Client: An arginine on one helix of my target sits beside a tyrosine from a loop, and the minibinder reaches both. The target is a YCII-related domain-containing protein from Pseudomonadota.

Target sequence: MTRWVVIFDDNPEMLDVRRKSGAQHLDYLRANSTKILIGGGLRNAPGEPFVGGLWVVEADGRDEIVKLVENDPYYHPEFRSFKILTWGKALEDRTTTL

Starting binder: GESLTKEEAEEILELAREAFGEDKMDEFVWNFREAVKEKDDEIILEYMEFLVKHAGESNEEVVRRAIKLLRAYERRVKQ

Co-folded model of the target and the binder:
């Protein structure tokens, strides 16, 4: 199993999707927590509106991650794009709790 | 039905903070405040149900207060 990140880039219309689907999205993240290890929104600064999101994911391949993205209540390809990249710790012995 | 009051909205946010911790609910807080601002009763109820569902037994007082607020608000919305 490989570690990946998914980086979401949102247009402003995504804010309405977040408002309408937010509770379902949070349930979705909880239900998939063995694969989507950490998920959260990105802002340009504290208190500013969300402009995207970031997932840290453990999965066997890109296809599995695409399905996770497409099944998310936040999935709206006209309002939100995503990139899937592999990711590894620079310091392998470093652990922390978020 | 009557809208959620500012005082009720702030109490729900305080309960969420007690249940989930301030650092762990950024998305909940922002989206809930937007739903209240838009007076979207159905979405507000969904966030209150999320709070009740996930606060868990370790937060029994939070769950009890959240259920009380949820029941009162739900009745007003359906009038």
């Amino acid at each position: 199993m490989t570690r990946w990140v998914v980086i979401f880039d949102d247009n402003p219309e995504m804010l309405d999707v977040r408002r309408k689907s937010g509770a379902q999205h949070l349930d979705y993240l909880r239900a998939n927590s063995t694969k989507i290890l950490i998920g959260g929104g990105l802002r340009n600064a504290p208190g500013e509106p969300f402009v995207g999101g970031l997932w840290v994911v453990e999965a066997d391949g890109r296809d599995e991650i695409v399905k996770l993205v497409e099944n998310d209540p936040y999935y709206h390809p006209e309002f939100r794009s995503f990139k899937i990249l592999t990711w590894g710790k620079a310091l392998e012995d470093r652990t922390t709790t978020l | 039905g009557e809208s959620l009051t500012k005082e009720e909205a702030e109490e729900i946010l305080e309960l969420a903070r007690e249940a989930f911790g301030e650092d762990k609910m950024d998305e909940f807080v922002w989206n809930f405040r937007e739903a209240v601002k838009e007076k979207d009763d159905e979405i507000i109820l969904e966030y209150m149900e999320f709070l009740v569902k996930h606060a868990g037994e370790s937060n029994e007082e939070v769950v009890r207060r959240a259920i009380k607020l949820l029941r009162a608000y739900e009745r007003r919305v359906k009038q």

Consultant: That is target R18, beside Y74. The binder presents its second and third helices to this arginine-rich site. Every structure and outcome here is computed, with nothing measured.

Client: What happens with E27→W and W30→M in the binder?

Consultant: Predicted affinity falls steeply. On the second helix, E27 pairs with target R18 and hydrogen-bonds to Y74, while W30 rests on target R43, P49 and F50. Afterwards, neither position can be placed reliably. Losing a charge pair and a broad ring together probably unseats the helix.

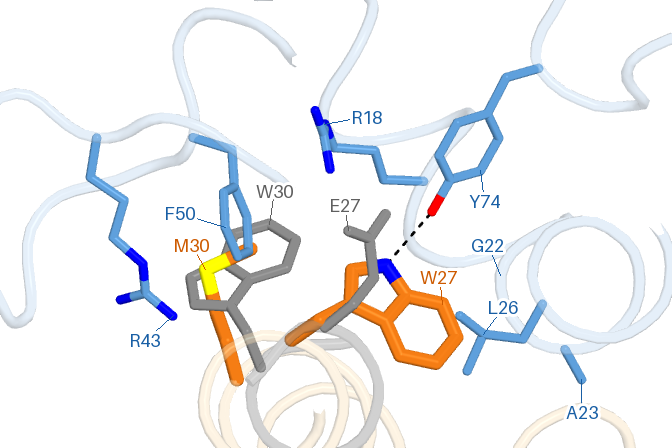
E27→W and W30→M near target R18, R43, F50 and Y74, with old side chains gray, new ones orange and target residues blue. In every panel, a dashed line is a polar contact in that particular model; the text goes by what most predictions agree on, which may be fewer bonds.

Client: And W30→L alone?

Consultant: It is predicted to bind worse. Leucine still meets target R43 and F50 but misses P49, and binder E38 loses touch with target R19. This patch seems to suit a larger side chain.

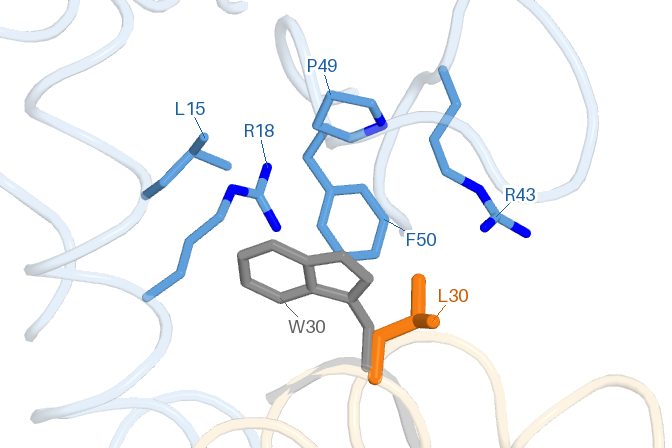
W30→L beside target R43, P49 and F50.

Client: What about S58→A?

Consultant: Predicted binding is about the same. Neither side chain at this third-helix position keeps contact with the target.

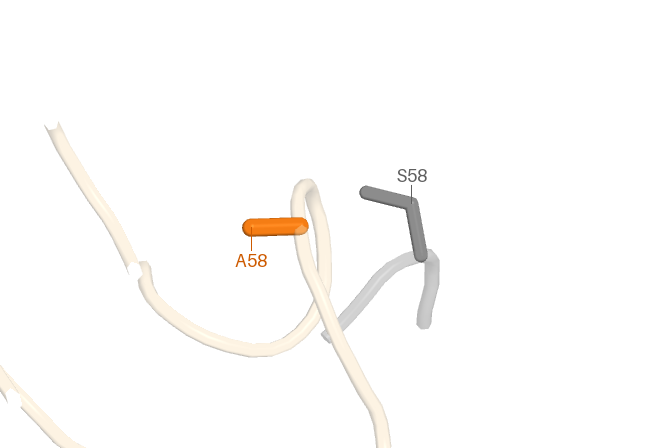
S58→A, with no target residue close enough to draw.

Client: Suppose we combine N31→F and F50→E.

Consultant: The calculation disfavors the pair. On the second helix, N31 hydrogen-bonds to target Y74 and the R18 backbone, which phenylalanine cannot do. On the third, binder F50 covers target L26, D27 and R30; glutamate keeps only L26 and puts a negative charge near D27. The salt bridge from binder D40 to target R19 also goes. Either change could be responsible.

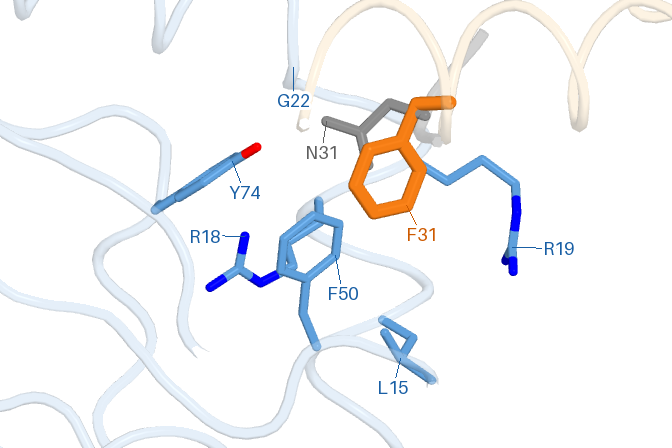
N31→F among target R18, R19, F50 and Y74.

Client: How does I43→V fare?

Consultant: Predicted affinity holds steady. Both side chains lie against target K20 from the third helix, so the extra carbon seems dispensable.

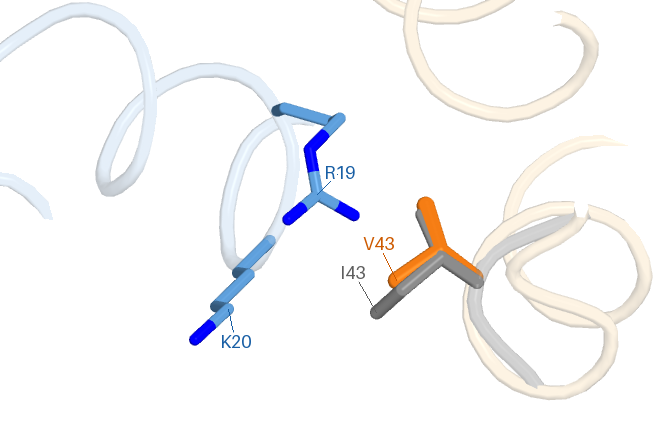
I43→V near target R19 and K20.

Client: And E46→Q?

Consultant: The calculation has no real preference. Glutamine keeps this third-helix position's hydrogen bond to target Q24, which apparently needs no charge.

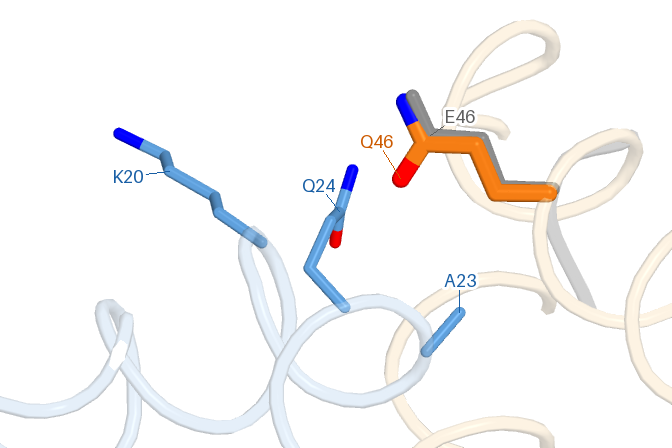
E46→Q near target K20, A23 and Q24.

Client: What do F50→Y and Y73→F do together?

Consultant: They are predicted to improve binding, and this candidate replaces the start as the working design. Y50 keeps the ring against target L26, D27 and R30 and adds a hydrogen bond to R30. Binder Y47 also gains bonds to the target backbone at R18 and R19. Position 73, on the fourth helix, has no lasting target contact either way. The new hydroxyl at 50 is the likelier cause, though neither change appears alone.

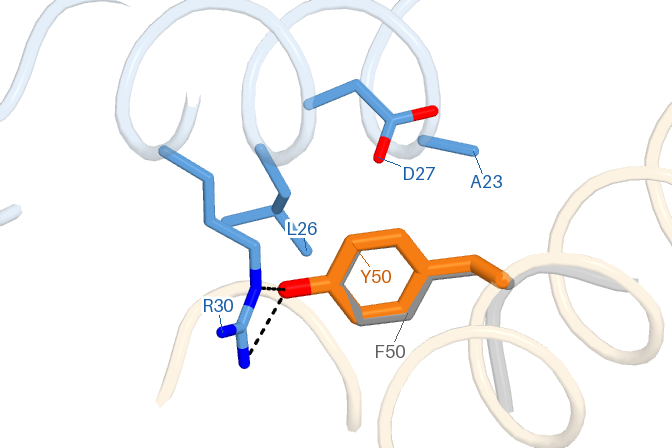
F50→Y against target L26, D27 and R30.

Client: On that working design, what about E38→T?

Consultant: Predicted binding hardly moves. Threonine touches target R19 from the second helix as glutamate does, suggesting that charge matters little here.

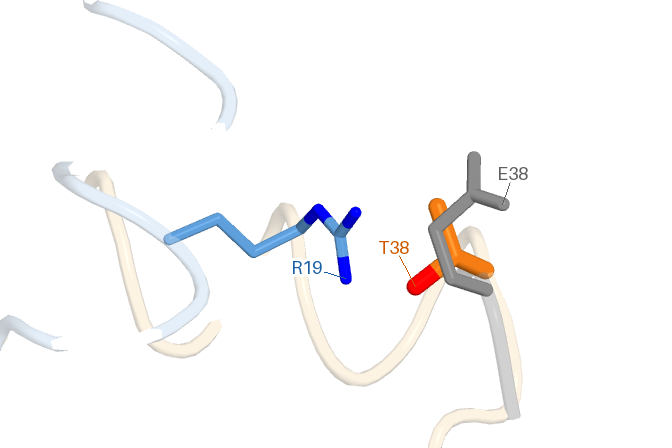
E38→T beside target R19.

Client: And E27→S with W30→Q?

Consultant: This candidate is predicted to bind far more weakly. Serine, short and uncharged, loses the salt bridge to target R18 and the hydrogen bond to Y74. Glutamine retains only target F50, where tryptophan spans R43, E48, P49 and F50. Each loss is plausibly costly, but their shares cannot be separated.

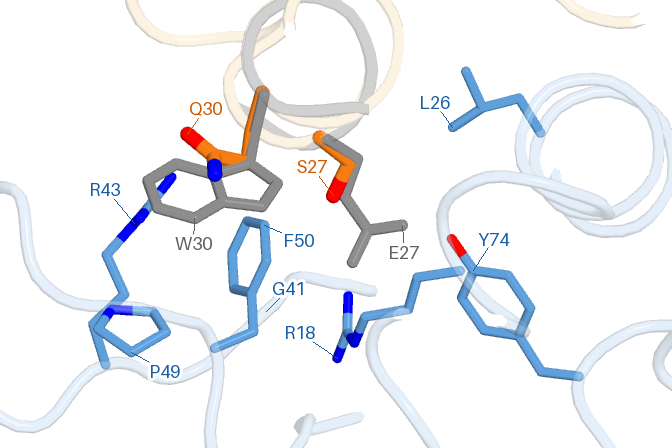
E27→S and W30→Q near target R18, R43, P49, F50 and Y74.

Client: How about E38→Y plus H54→Y?

Consultant: Predicted affinity falls. Y38 still touches target R19. On the third helix, Y54 keeps histidine's hydrogen bond to target D27 and its contact with R30, and lies against D27 too. However, binder Y47 trades its bonds to the target backbone at R18, R19 and G22 for one at A23. The added bulk may nudge that helix.

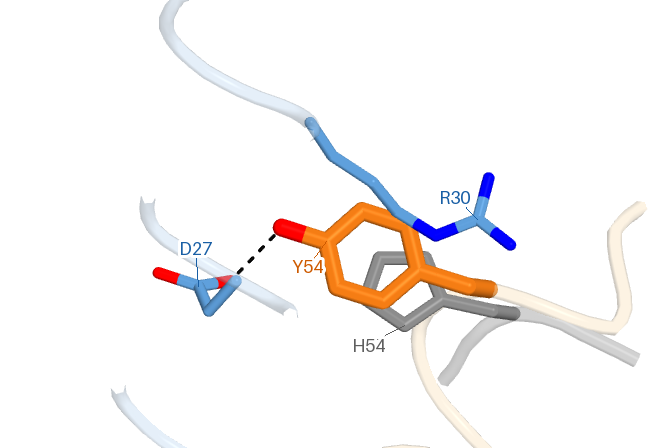
H54→Y beside target D27 and R30.

Client: What comes of N31→E and Y47→D?

Consultant: They are predicted to impair binding severely. Y47 lies over target G22 and A23 and bonds to the backbone, whereas aspartate only grazes A23. E31 abandons target R18 and Y74 for the backbone of G22 and A23. The binder shifts, and its W30 loses target E48 and P49. Such small target residues leave room for a ring, which aspartate probably cannot fill, although either change may drive the shift.

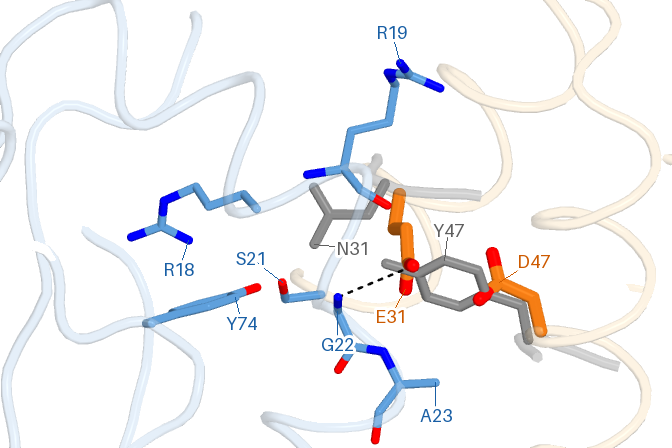
N31→E and Y47→D around target R18, G22, A23 and Y74.

Client: And E46→D?

Consultant: It is predicted to bind more tightly and becomes the working design. Aspartate hydrogen-bonds to target Q24 just as glutamate does, so the contacts do not explain the gain. Since glutamine makes no difference here, a shorter, less flexible side chain may be what helps.

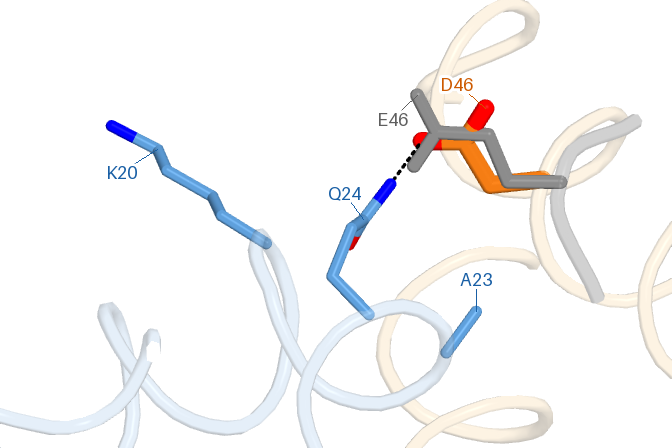
E46→D near target K20, A23 and Q24.

Client: What does K24→S do?

Consultant: Predicted affinity is essentially unchanged. Lysine, on the second helix, only brushes target L98, and serine has no lasting contact. Binder Y47 loses its bond to the target R19 backbone at no evident cost.

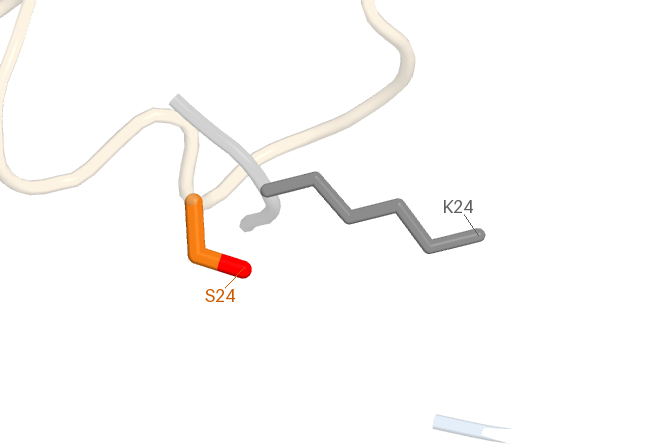
K24→S, with the old binder laid onto the new pose and no target residue close enough to draw.

Client: Consider W30→Y with H54→Y.

Consultant: The pair is disfavored by the calculation. Y30 reaches only F50 of the four target residues under tryptophan. Y54 keeps target D27 and R30, but binder Y47 again swaps its backbone bonds for one to target A23. Both candidates containing Y54 show that swap, though each carries a second change.

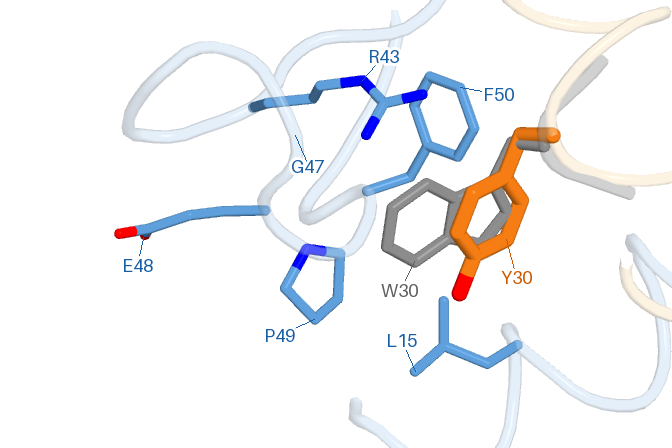
W30→Y near target R43, E48, P49 and F50.

Client: What about E34→S?

Consultant: Predicted binding stays level. Serine still touches target R19 from the second helix, so glutamate's length and charge seem unnecessary.

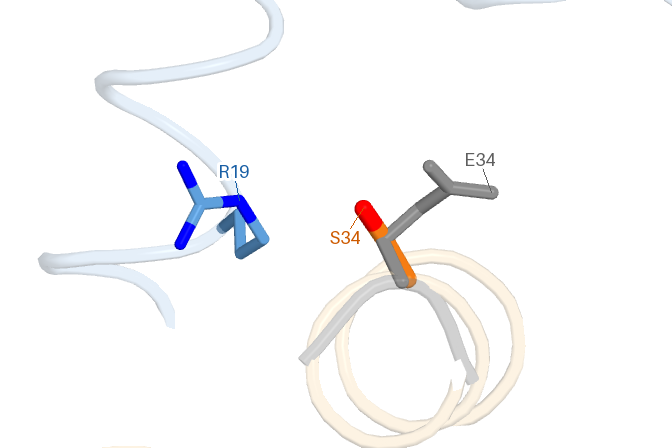
E34→S beside target R19.

Client: And D23→E together with I43→V?

Consultant: This candidate is predicted to bind worse. Position 23, on the second helix, has no steady target contact before or after, and V43 still meets target K20. Binder Y47 makes the same swap to target A23, so that move is not unique to Y54. Valine's neutrality on the starting design points to E23 or the combination, but the contacts at those positions offer no reason.

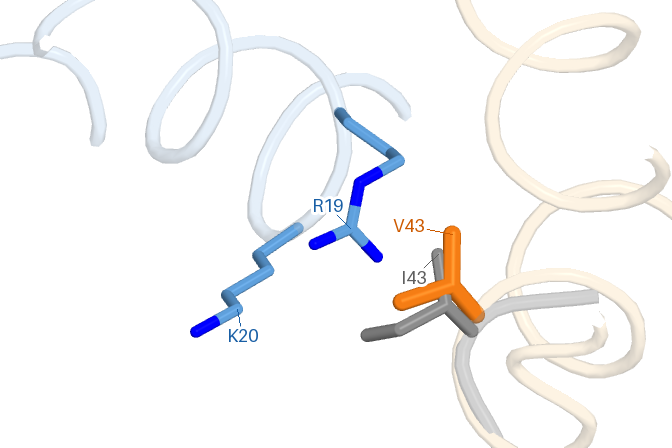
I43→V beside target R19 and K20.

Client: How does I43→D do?

Consultant: Predicted affinity drops, even though aspartate gains a salt bridge to target R19 and stays against K20. Isoleucine and valine may better suit the hydrocarbon stem of that lysine, and a carboxylate near binder D40 may pay more in repulsion and lost water than it earns.

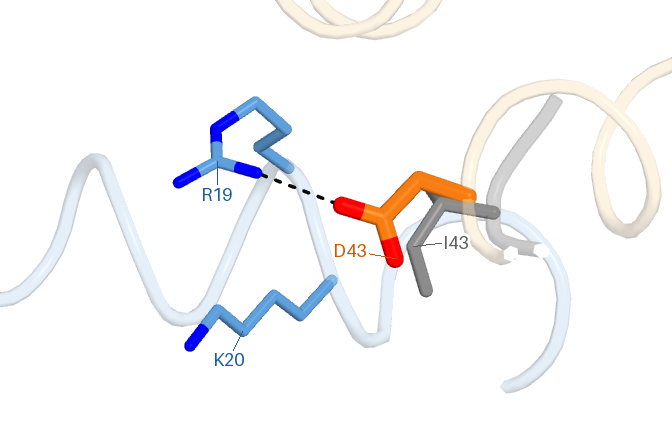
I43→D near target R19 and K20.

Client: Which design is best overall?

Consultant: The one carrying E46→D, F50→Y and Y73→F. It is predicted to bind far better than the start, with a confidently modelled interface.

Final binder: GESLTKEEAEEILELAREAFGEDKMDEFVWNFREAVKEKDDEIILDYMEYLVKHAGESNEEVVRRAIKLLRAFERRVKQ

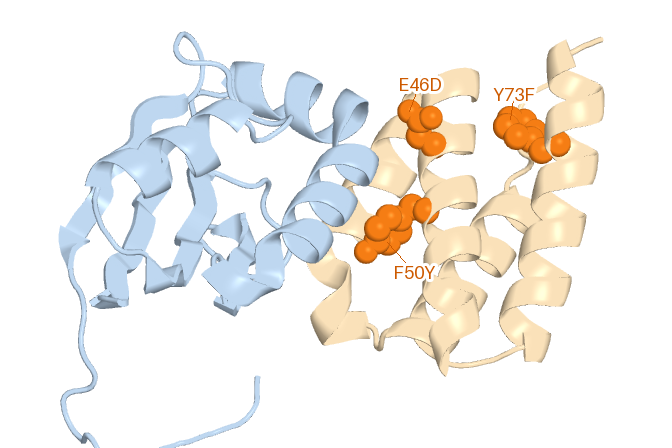
The whole final complex, with the target pale blue, the binder pale orange and side chains that differ from the start as orange spheres.

Client: So what does this target want from a binder?

Consultant: On the binder's second helix, the predictions favor glutamate at 27 for target R18 and Y74, tryptophan at 30 across target R43 to F50, and asparagine at 31 for target Y74. On the third, they favor a nonpolar residue at 43 against target K20, aspartate at 46 for target Q24, tyrosine at 47 over target G22 and A23, and tyrosine at 50 reaching target R30. The evidence for 27, 31, 47 and 50 comes only from paired changes. Binder D26, D40 and K53 form salt bridges with target R43, R19 and D27, respectively, but are never varied.

Binder positions 24, 34, 38 and 58 tolerate smaller side chains. The predictions argue against shrinking W30, against acids at 43, 47 or 50 and, less certainly, against tyrosine in place of H54. Although the site is rich in positive charge, they favor keeping the rings and nonpolar contacts over replacing them with more acids.